Scientist: Which surface does this nanobody cover on its target, alpha-ribazole phosphatase from Clostridia?

Target: MRLIMIRHGETDWNKKQLFQGHSDIPLNALGREQAVRAAEHLAGEVLDAIYCSDLSRARETASILAQGRSLTPIPDSRLREINFGAWEGMDFTKIYDQYPKEFEAWYKDTGKRAVPGGESLEQVNGRVLSFIREIHAKYQEGTVAAVTHGGVIKGLLMISFGTSALWKQEISPGSLTYFLVEKGDLLPLQVNVLGE

Starting binder: QVQLQESGGGLVQAGGSLRLSCAASGNTDGFNGPGWYRQAPGKEREFVAAIIALGGPSYADSVKGRFTISRDNAKNTVYLQMNSLKPEDTAVYYCASLFRDYWGQGTQVTVSS

Modelled complex:
């Protein structure tokens, strides 16, 4: 199975540099444009399904991708962004001022440490891999698009590339990341592809 | 054991642009990306920008909308694109680890009015 993961388009909280997580922030105008460019990039792809995070920014991006297709996006909460808990709605400087010890501990071990009141990246990968196994069983040789979030995509890339992927790899709003799913393996093919 | 090297500083007129580069080398295992700090004459070092893993780009209020942090994965390099420069942006710009354990030598940015 080919899996195409799309990061939702920009929101105002991205623009304001605020941690979003499970907070339900909609796309801004640029975010909708980014989703259109992603849809244009995918226009030549025959998709068997479109899945999305049930957060509005992902649903809106998926609706744009689905235009002109005989597919209805299927929301799945396993595709949600990492739960940033207490840090949701805060920027880095406020988080570091209020939670310096917790932020350093989290940042040094992002895979295993949970955000206060939130998730670890390992917990996110657990639910996302559960989703991928289920859709692989359904679409064996097909192509599936899934609209999700930056933390989800980076978490999957960390499996293949190690923790260095968290700082070395950019996942831009509206970008596409291509995976091959085969016999329990998840193999990245192309990362952070932008539509023109 | 991470080594950080800045480049791209210089003299520019107000309203102009500069692009700073920070190349990371050495043992980058567990290194969670550099940030940019600056120090104006007679002032303390201040945060400018960083790419926060899972949090995305973060900027000081004084540079939001004018500065853009980005990275080149192939070159292990982080960039600071500085647009609409003001005389107040005159400082030595440092590339540093997020928790300030490692610092580059600094690059001078001078913005003339």
């Amino acid at each position: 199975m080919r899996l195409i993961m799309i990061r939702h388009g920009e929101t105002d909280w991205n623009k304001k540099q605020l941690f979003q997580g499970h907070s339900d922030i909609p796309l801004n105008a640029l975010g909708r444009e980014q989703a259109v460019r992603a849809a244009e990039h995918l226009a030549g792809e025959v998709l068997d399904a479109i899945y999305c995070s049930d957060l509005s920014r992902a649903r809106e991006t998926a609706s744009i991708l689905a235009q002109g297709r005989s597919l209805t996006p299927i929301p799945d909460s396993r595709l949600r962004e990492i739960n940033f808990g207490a840090w949701e709605g805060m920027d880095f400087t406020k988080i570091y001022d209020q939670y310096p010890k917790e932020f350093e501990a989290w940042y040094k071990d992002t895979g295993k440490r949970a955000v206060p009141g939130g998730e670890s990246l390992e917990q996110v990968n657990g639910r996302v891999l559960s989703f991928i196994r289920e859709i692989h069983a359904k679409y064996q040789e097909g192509t599936v698009a899934a609209v999700t979030h930056g933390g989800v995509i980076k978490g999957l890339l960390m499996i293949s590339f190690g923790t260095s992927a968290l700082w070395k790899q950019e996942i831009s709003p509206g970008s596409l990341t291509y995976f091959l799913v085969e016999k329990g393996d998840l193999l990245p093919l192309q990362v952070n592809v932008l539509g023109e | 054991q991470v080594q950080l090297q800045e480049s791209g500083g210089g003299l520019v007129q107000a309203g102009g642009s500069l692009r700073l580069s920070c190349a990371a080398s050495g043992n980058t295992d567990g290194f969670n990306g550099p940030g940019w700090y600056r120090q104006a004459p007679g002032k303390e070092r201040e945060f400018v920008a960083a790419i926060i893993a899972l949090g995305g780009p973060s900027y000081a209020d004084s540079v939001k909308g004018r500065f853009t942090i980005s990275r080149d994965n192939a070159k292990n390099t982080v960039y600071l694109q500085m647009n609409s420069l003001k005389p107040e942006d005159t400082a030595v710009y440092y590339c540093a680890s997020l928790f300030r354990d490692y610092w580059g030598q600094g690059t001078q940015v001078t913005v003339s009015s």

Colleague: A largely helical patch, rich in aromatic side chains and lysines, with loops alongside. All structures and outcomes here come from computer prediction, with nothing measured. Numbering runs sequentially along each chain, rather than by an antibody scheme.

Scientist: What does L54I do, in the binder's CDR2?

Colleague: The leucine rests against target W106 and K154, and the swap is predicted to impair binding. Isoleucine keeps W106 and reaches F84 but leaves K154. Branching nearer the backbone may fit this spot less well, so leucine stays.

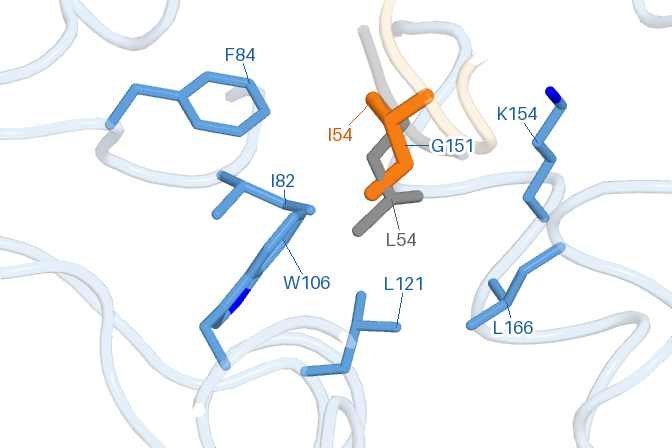
L54I near target F84, W106 and K154, with the old side chain gray, the new one orange and target residues blue. Each close-up shows one of several predicted models, with close polar atoms joined by dashes; the text goes by what most predictions agree on, which may be fewer bonds.

Scientist: And F31L + G55V + L98W, one swap in each CDR?

Colleague: Binder F31 packs and hydrogen-bonds with target W167, G55 grazes target F19, and L98 meets target F92, F103 and Y107. The modelled interface deteriorates. Valine gains packing on F19, but L31 keeps only the backbone bond, and binder F99 loses target Y96 and F103. Tryptophan may crowd its neighbor, though no swap can be blamed individually.

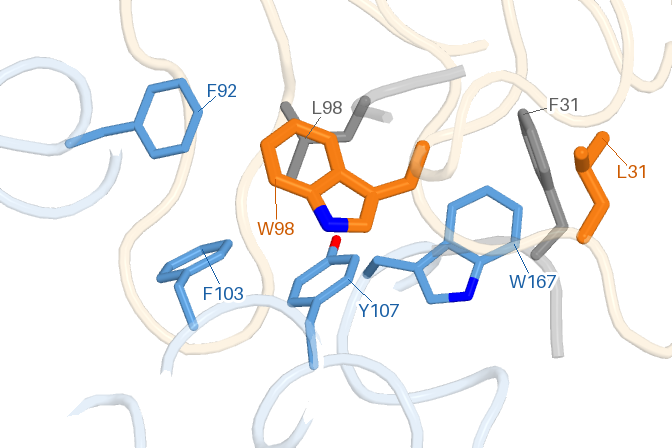
L98W and F31L with target F92, F103, Y107 and W167.

Scientist: What about T28Y + S58Y + Y59N?

Colleague: Binder T28 brushes target W167 and K168, S58 lies against target F92, and Y59 packs and hydrogen-bonds with target Q17. The modelled interaction gets weaker. Y58 adds contact with Q17 and D91, and N59 adds a bond to Q17, but binder A53 loses target Y107, perhaps outweighing those gains. The starting design remains ahead.

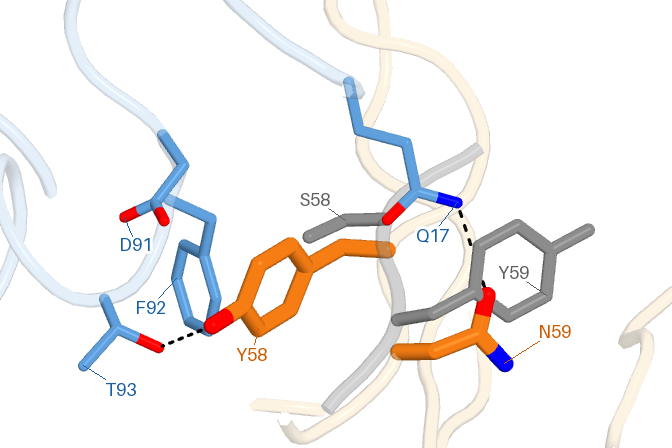
S58Y and Y59N with target Q17, D91, F92 and T93.

Scientist: How does F99Y fare in CDR3?

Colleague: The phenylalanine touches target Y96, F103, E104, Y107 and K108. This swap is predicted to improve binding, making it the best design so far. Tyrosine keeps only E104, Y107 and K108, while binder N32 and I51 gain backbone hydrogen bonds to target W167. The hydroxyl may suit the charged surroundings, but the contacts don't settle the cause.

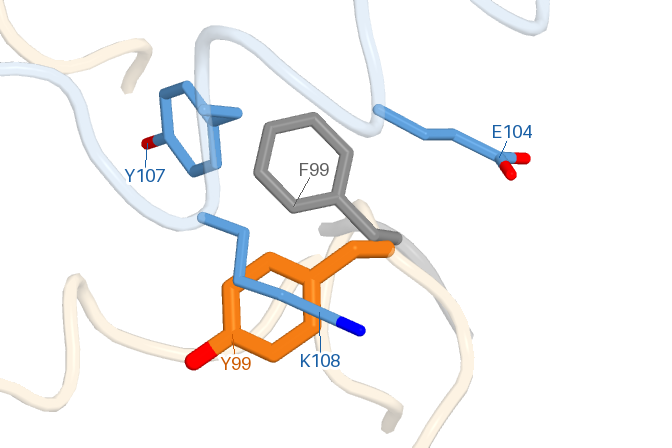
F99Y with target E104, Y107 and K108, the old binder overlaid on the new pose.

Scientist: With Y99 in place, what does L98V do?

Colleague: The leucine now contacts target F103 and Y107. With valine, the modelled interface deteriorates. It touches both, plus F92, but binder N32 and I51 lose their bonds to target W167. That distant loss may be the cost, and the swap is dropped.

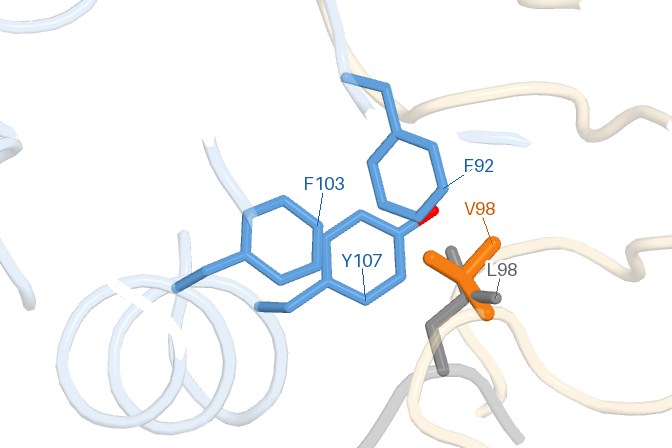
L98V with target F92, F103 and Y107.

Scientist: And G30R + N32A + L98G?

Colleague: Binder G30 skims target T163, N32 packs and hydrogen-bonds with target Y107 and W167, and L98 sits against target F103 and Y107. The modelled interaction gets much weaker. Arginine finds no lasting partner, alanine keeps only packing on W167, and glycine leaves the aromatic rings. Binder A53 also loses Y107. Stripping so much from that tyrosine probably hurts, though the swaps can't be separated.

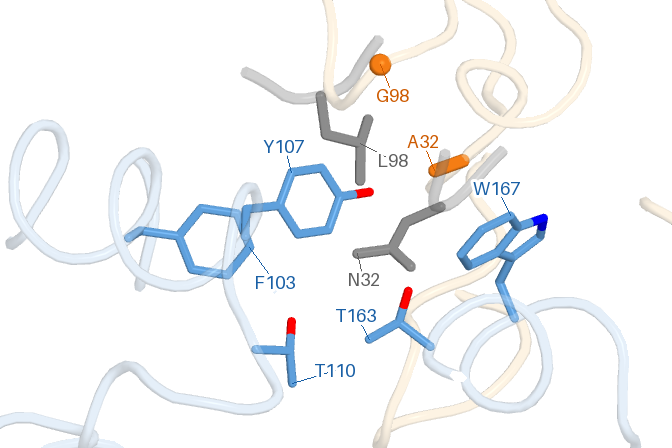
N32A and L98G with target F103, Y107 and W167.

Scientist: What happens with G55Q?

Colleague: The glycine has only glancing contact with target F19. Glutamine here is predicted to impair binding. It packs against F19 and hydrogen-bonds to the backbone of target Q17, but binder N32 loses a backbone bond to target Y107, possibly a poor trade. Glycine stays.

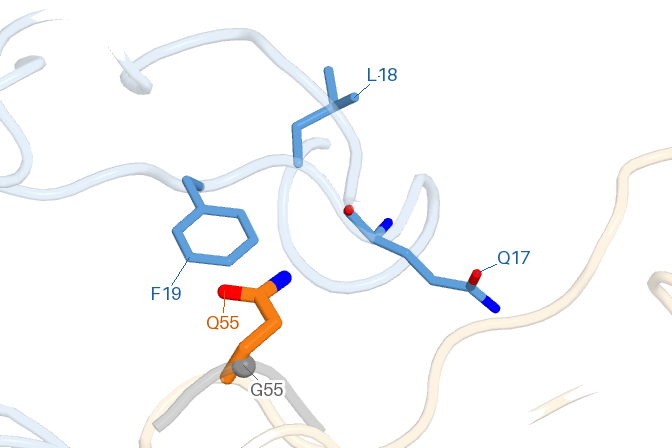
G55Q with target Q17, L18 and F19.

Scientist: And Y59M?

Colleague: In the best design so far, this tyrosine only brushes target Q17 and T93. The modelled interface is essentially unchanged. Methionine bonds to Q17 through its backbone, which needs no particular side chain. The swap isn't kept.

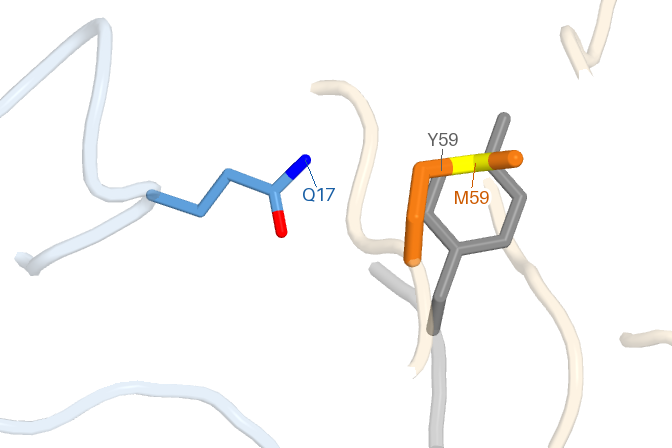
Y59M with target Q17.

Scientist: What about Y59M + L98V + Y99I together?

Colleague: Binder Y59 grazes target Q17 and T93, L98 touches target F103 and Y107, and Y99 meets target E104, Y107 and K108. The modelled interaction gets stronger, and all three swaps carry forward. M59 packs and bonds with Q17, V98 adds target F92, and I99 adds F103 and a backbone hydrogen bond to target Y96. Binder F31 and P34 regain target W167 as N32 and I51 lose their bonds to it. Valine alone was unfavorable, so the two branched CDR3 residues may fit as a pair, but Y99I isn't tested separately.

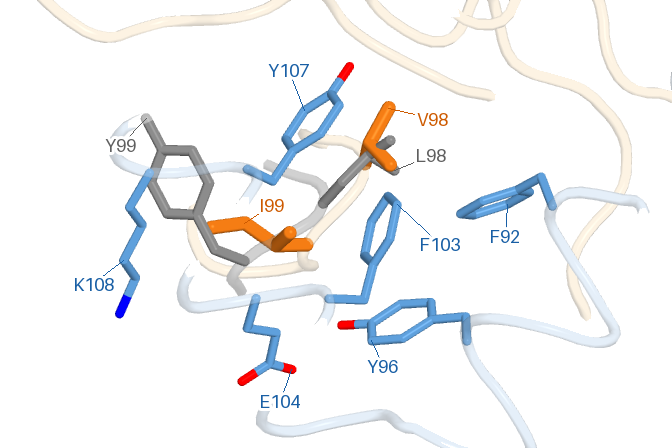
Y99I and L98V with target F92, Y96, F103, E104, Y107 and K108.

Scientist: What if M59Y restores the tyrosine?

Colleague: The methionine packs and bonds with target Q17. Predicted binding stays about level. Tyrosine keeps the backbone bond without the packing, suggesting methionine contributes little to the combination. M59 remains.

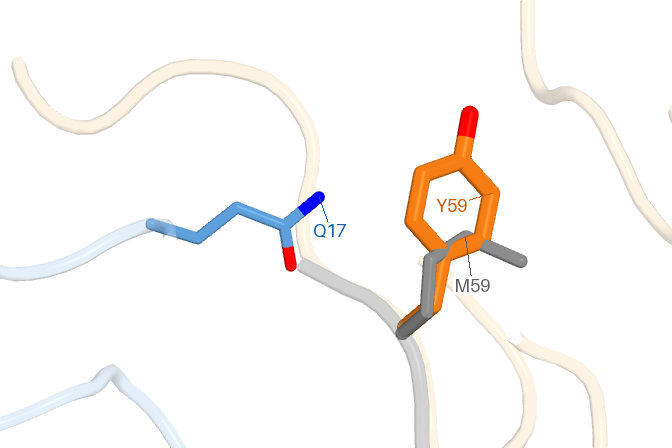
M59Y with target Q17.

Scientist: How about A53S in CDR2?

Colleague: The alanine nestles against target Y107 and L166, with a backbone bond to Y107. The modelled interaction holds steady. Serine keeps all that and adds a hydrogen bond to Y107, which may only repay the cost of taking its hydroxyl out of water. Alanine stays.

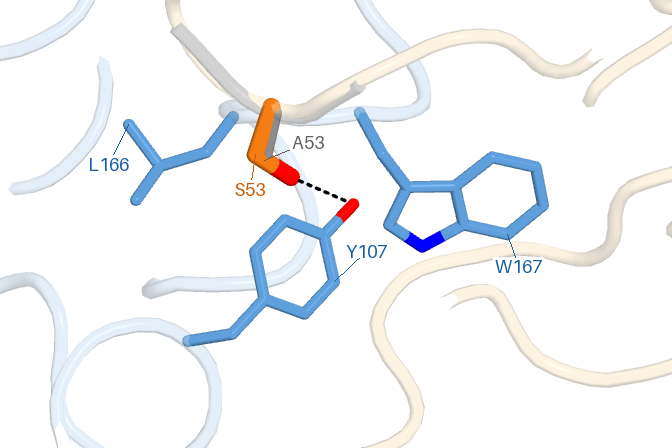
A53S with target Y107, L166 and W167.

Scientist: And V98M?

Colleague: The valine sits among target F92, F103 and Y107. This swap is predicted to impair binding and is set aside. Methionine touches the same rings, but binder P34 loses target W167 and binder R71 loses target E170. The longer chain may nudge the nanobody out of position.

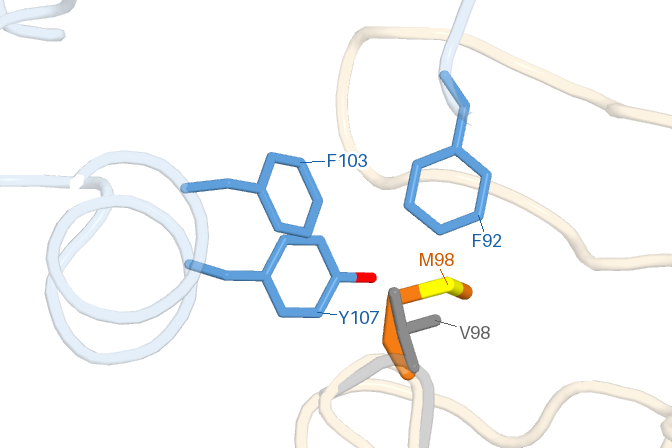
V98M with target F92, F103 and Y107.

Scientist: What does R100K do in CDR3?

Colleague: The arginine leans on target Y96. The modelled interface is about the same with lysine, which leans there too. Either long, positive side chain seems to serve, and arginine is retained.

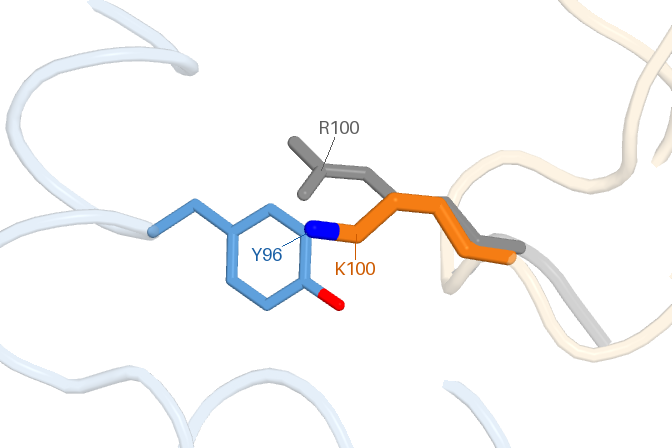
R100K with target Y96.

Scientist: And I52P in CDR2?

Colleague: The isoleucine packs against target F92. The modelled interface deteriorates sharply. Proline still touches F92, and binder A50 and A53 even gain contacts, so lost packing doesn't explain it. Proline restricts the backbone and lacks an amide hydrogen, which may strain the loop. Isoleucine stays.

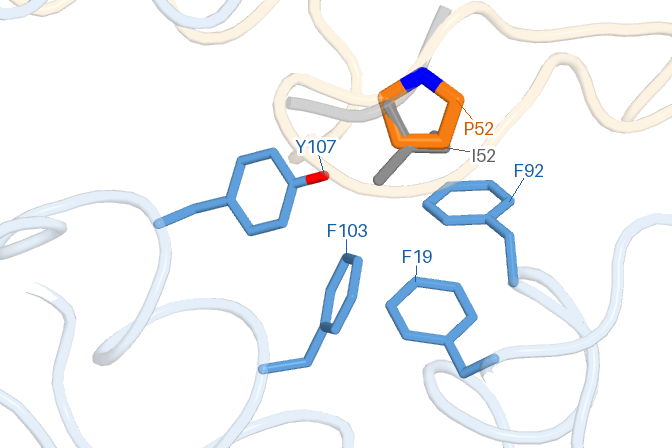
I52P with target F19, F92, F103 and Y107.

Scientist: What does G55Q do alongside M59, V98 and I99?

Colleague: The glycine still just skims target F19. Here the modelled interaction gets stronger, and the swap is kept. Glutamine packs against F19, while binder L54 gains target F84 and G151 and a backbone bond to K154, although binder F31 and R71 loosen their hold on target W167. Since the same swap was unfavorable earlier, its value seems to depend on how the surrounding design seats CDR2.

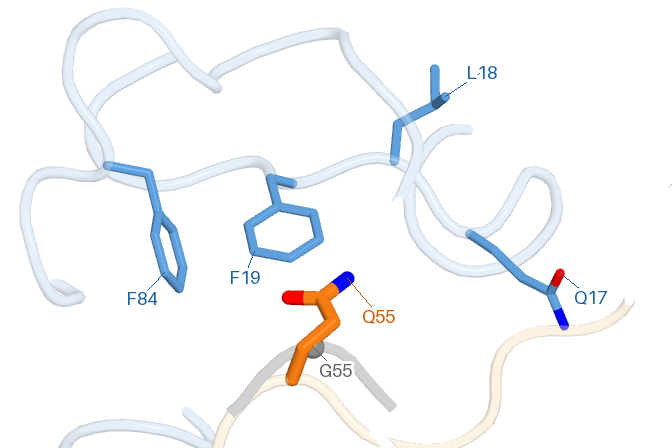
G55Q with target Q17, L18, F19 and F84.

Scientist: Which design is best overall?

Colleague: That one, which carries G55Q + Y59M + L98V + F99I relative to the start. It is predicted to bind far better, and the modelled interface is a confident one.

Final binder: QVQLQESGGGLVQAGGSLRLSCAASGNTDGFNGPGWYRQAPGKEREFVAAIIALQGPSMADSVKGRFTISRDNAKNTVYLQMNSLKPEDTAVYYCASVIRDYWGQGTQVTVSS

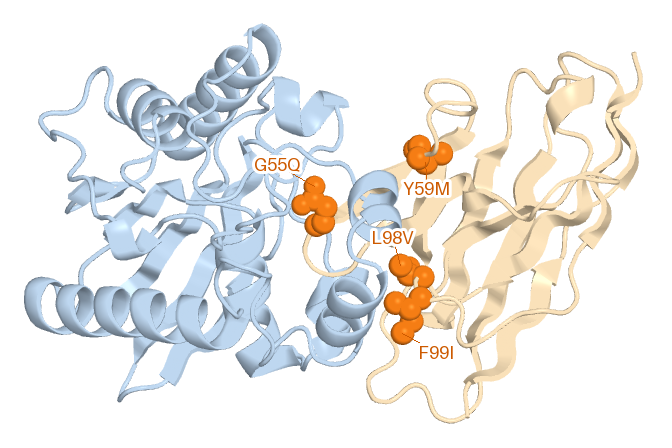
The final complex, target pale blue and binder pale orange, with side chains that differ from the start as orange spheres.

Scientist: So what does this target want from a binder?

Colleague: The predictions favor compact hydrophobic side chains against the target's F92, F103 and Y107: binder I52, with V98 and I99 taken together. Binder N32 and a small residue at 53, alanine or serine, hydrogen-bond to Y107. Leucine is preferred to isoleucine at binder 54, among target I82, F84, L121 and G151, and glutamine at 55 helps beside target F19 only in the later design. Binder F31, P34, I51 and framework R71, N73 and V78 hold target W167 and K168, though most of these go untested. Binder 59 accepts tyrosine or methionine, and 100 arginine or lysine.

The predictions argue against proline at binder 52, methionine at 98 beside I99, and combinations that pull the binder off target Y107. An added local contact is no sure gain, especially when contacts elsewhere give way.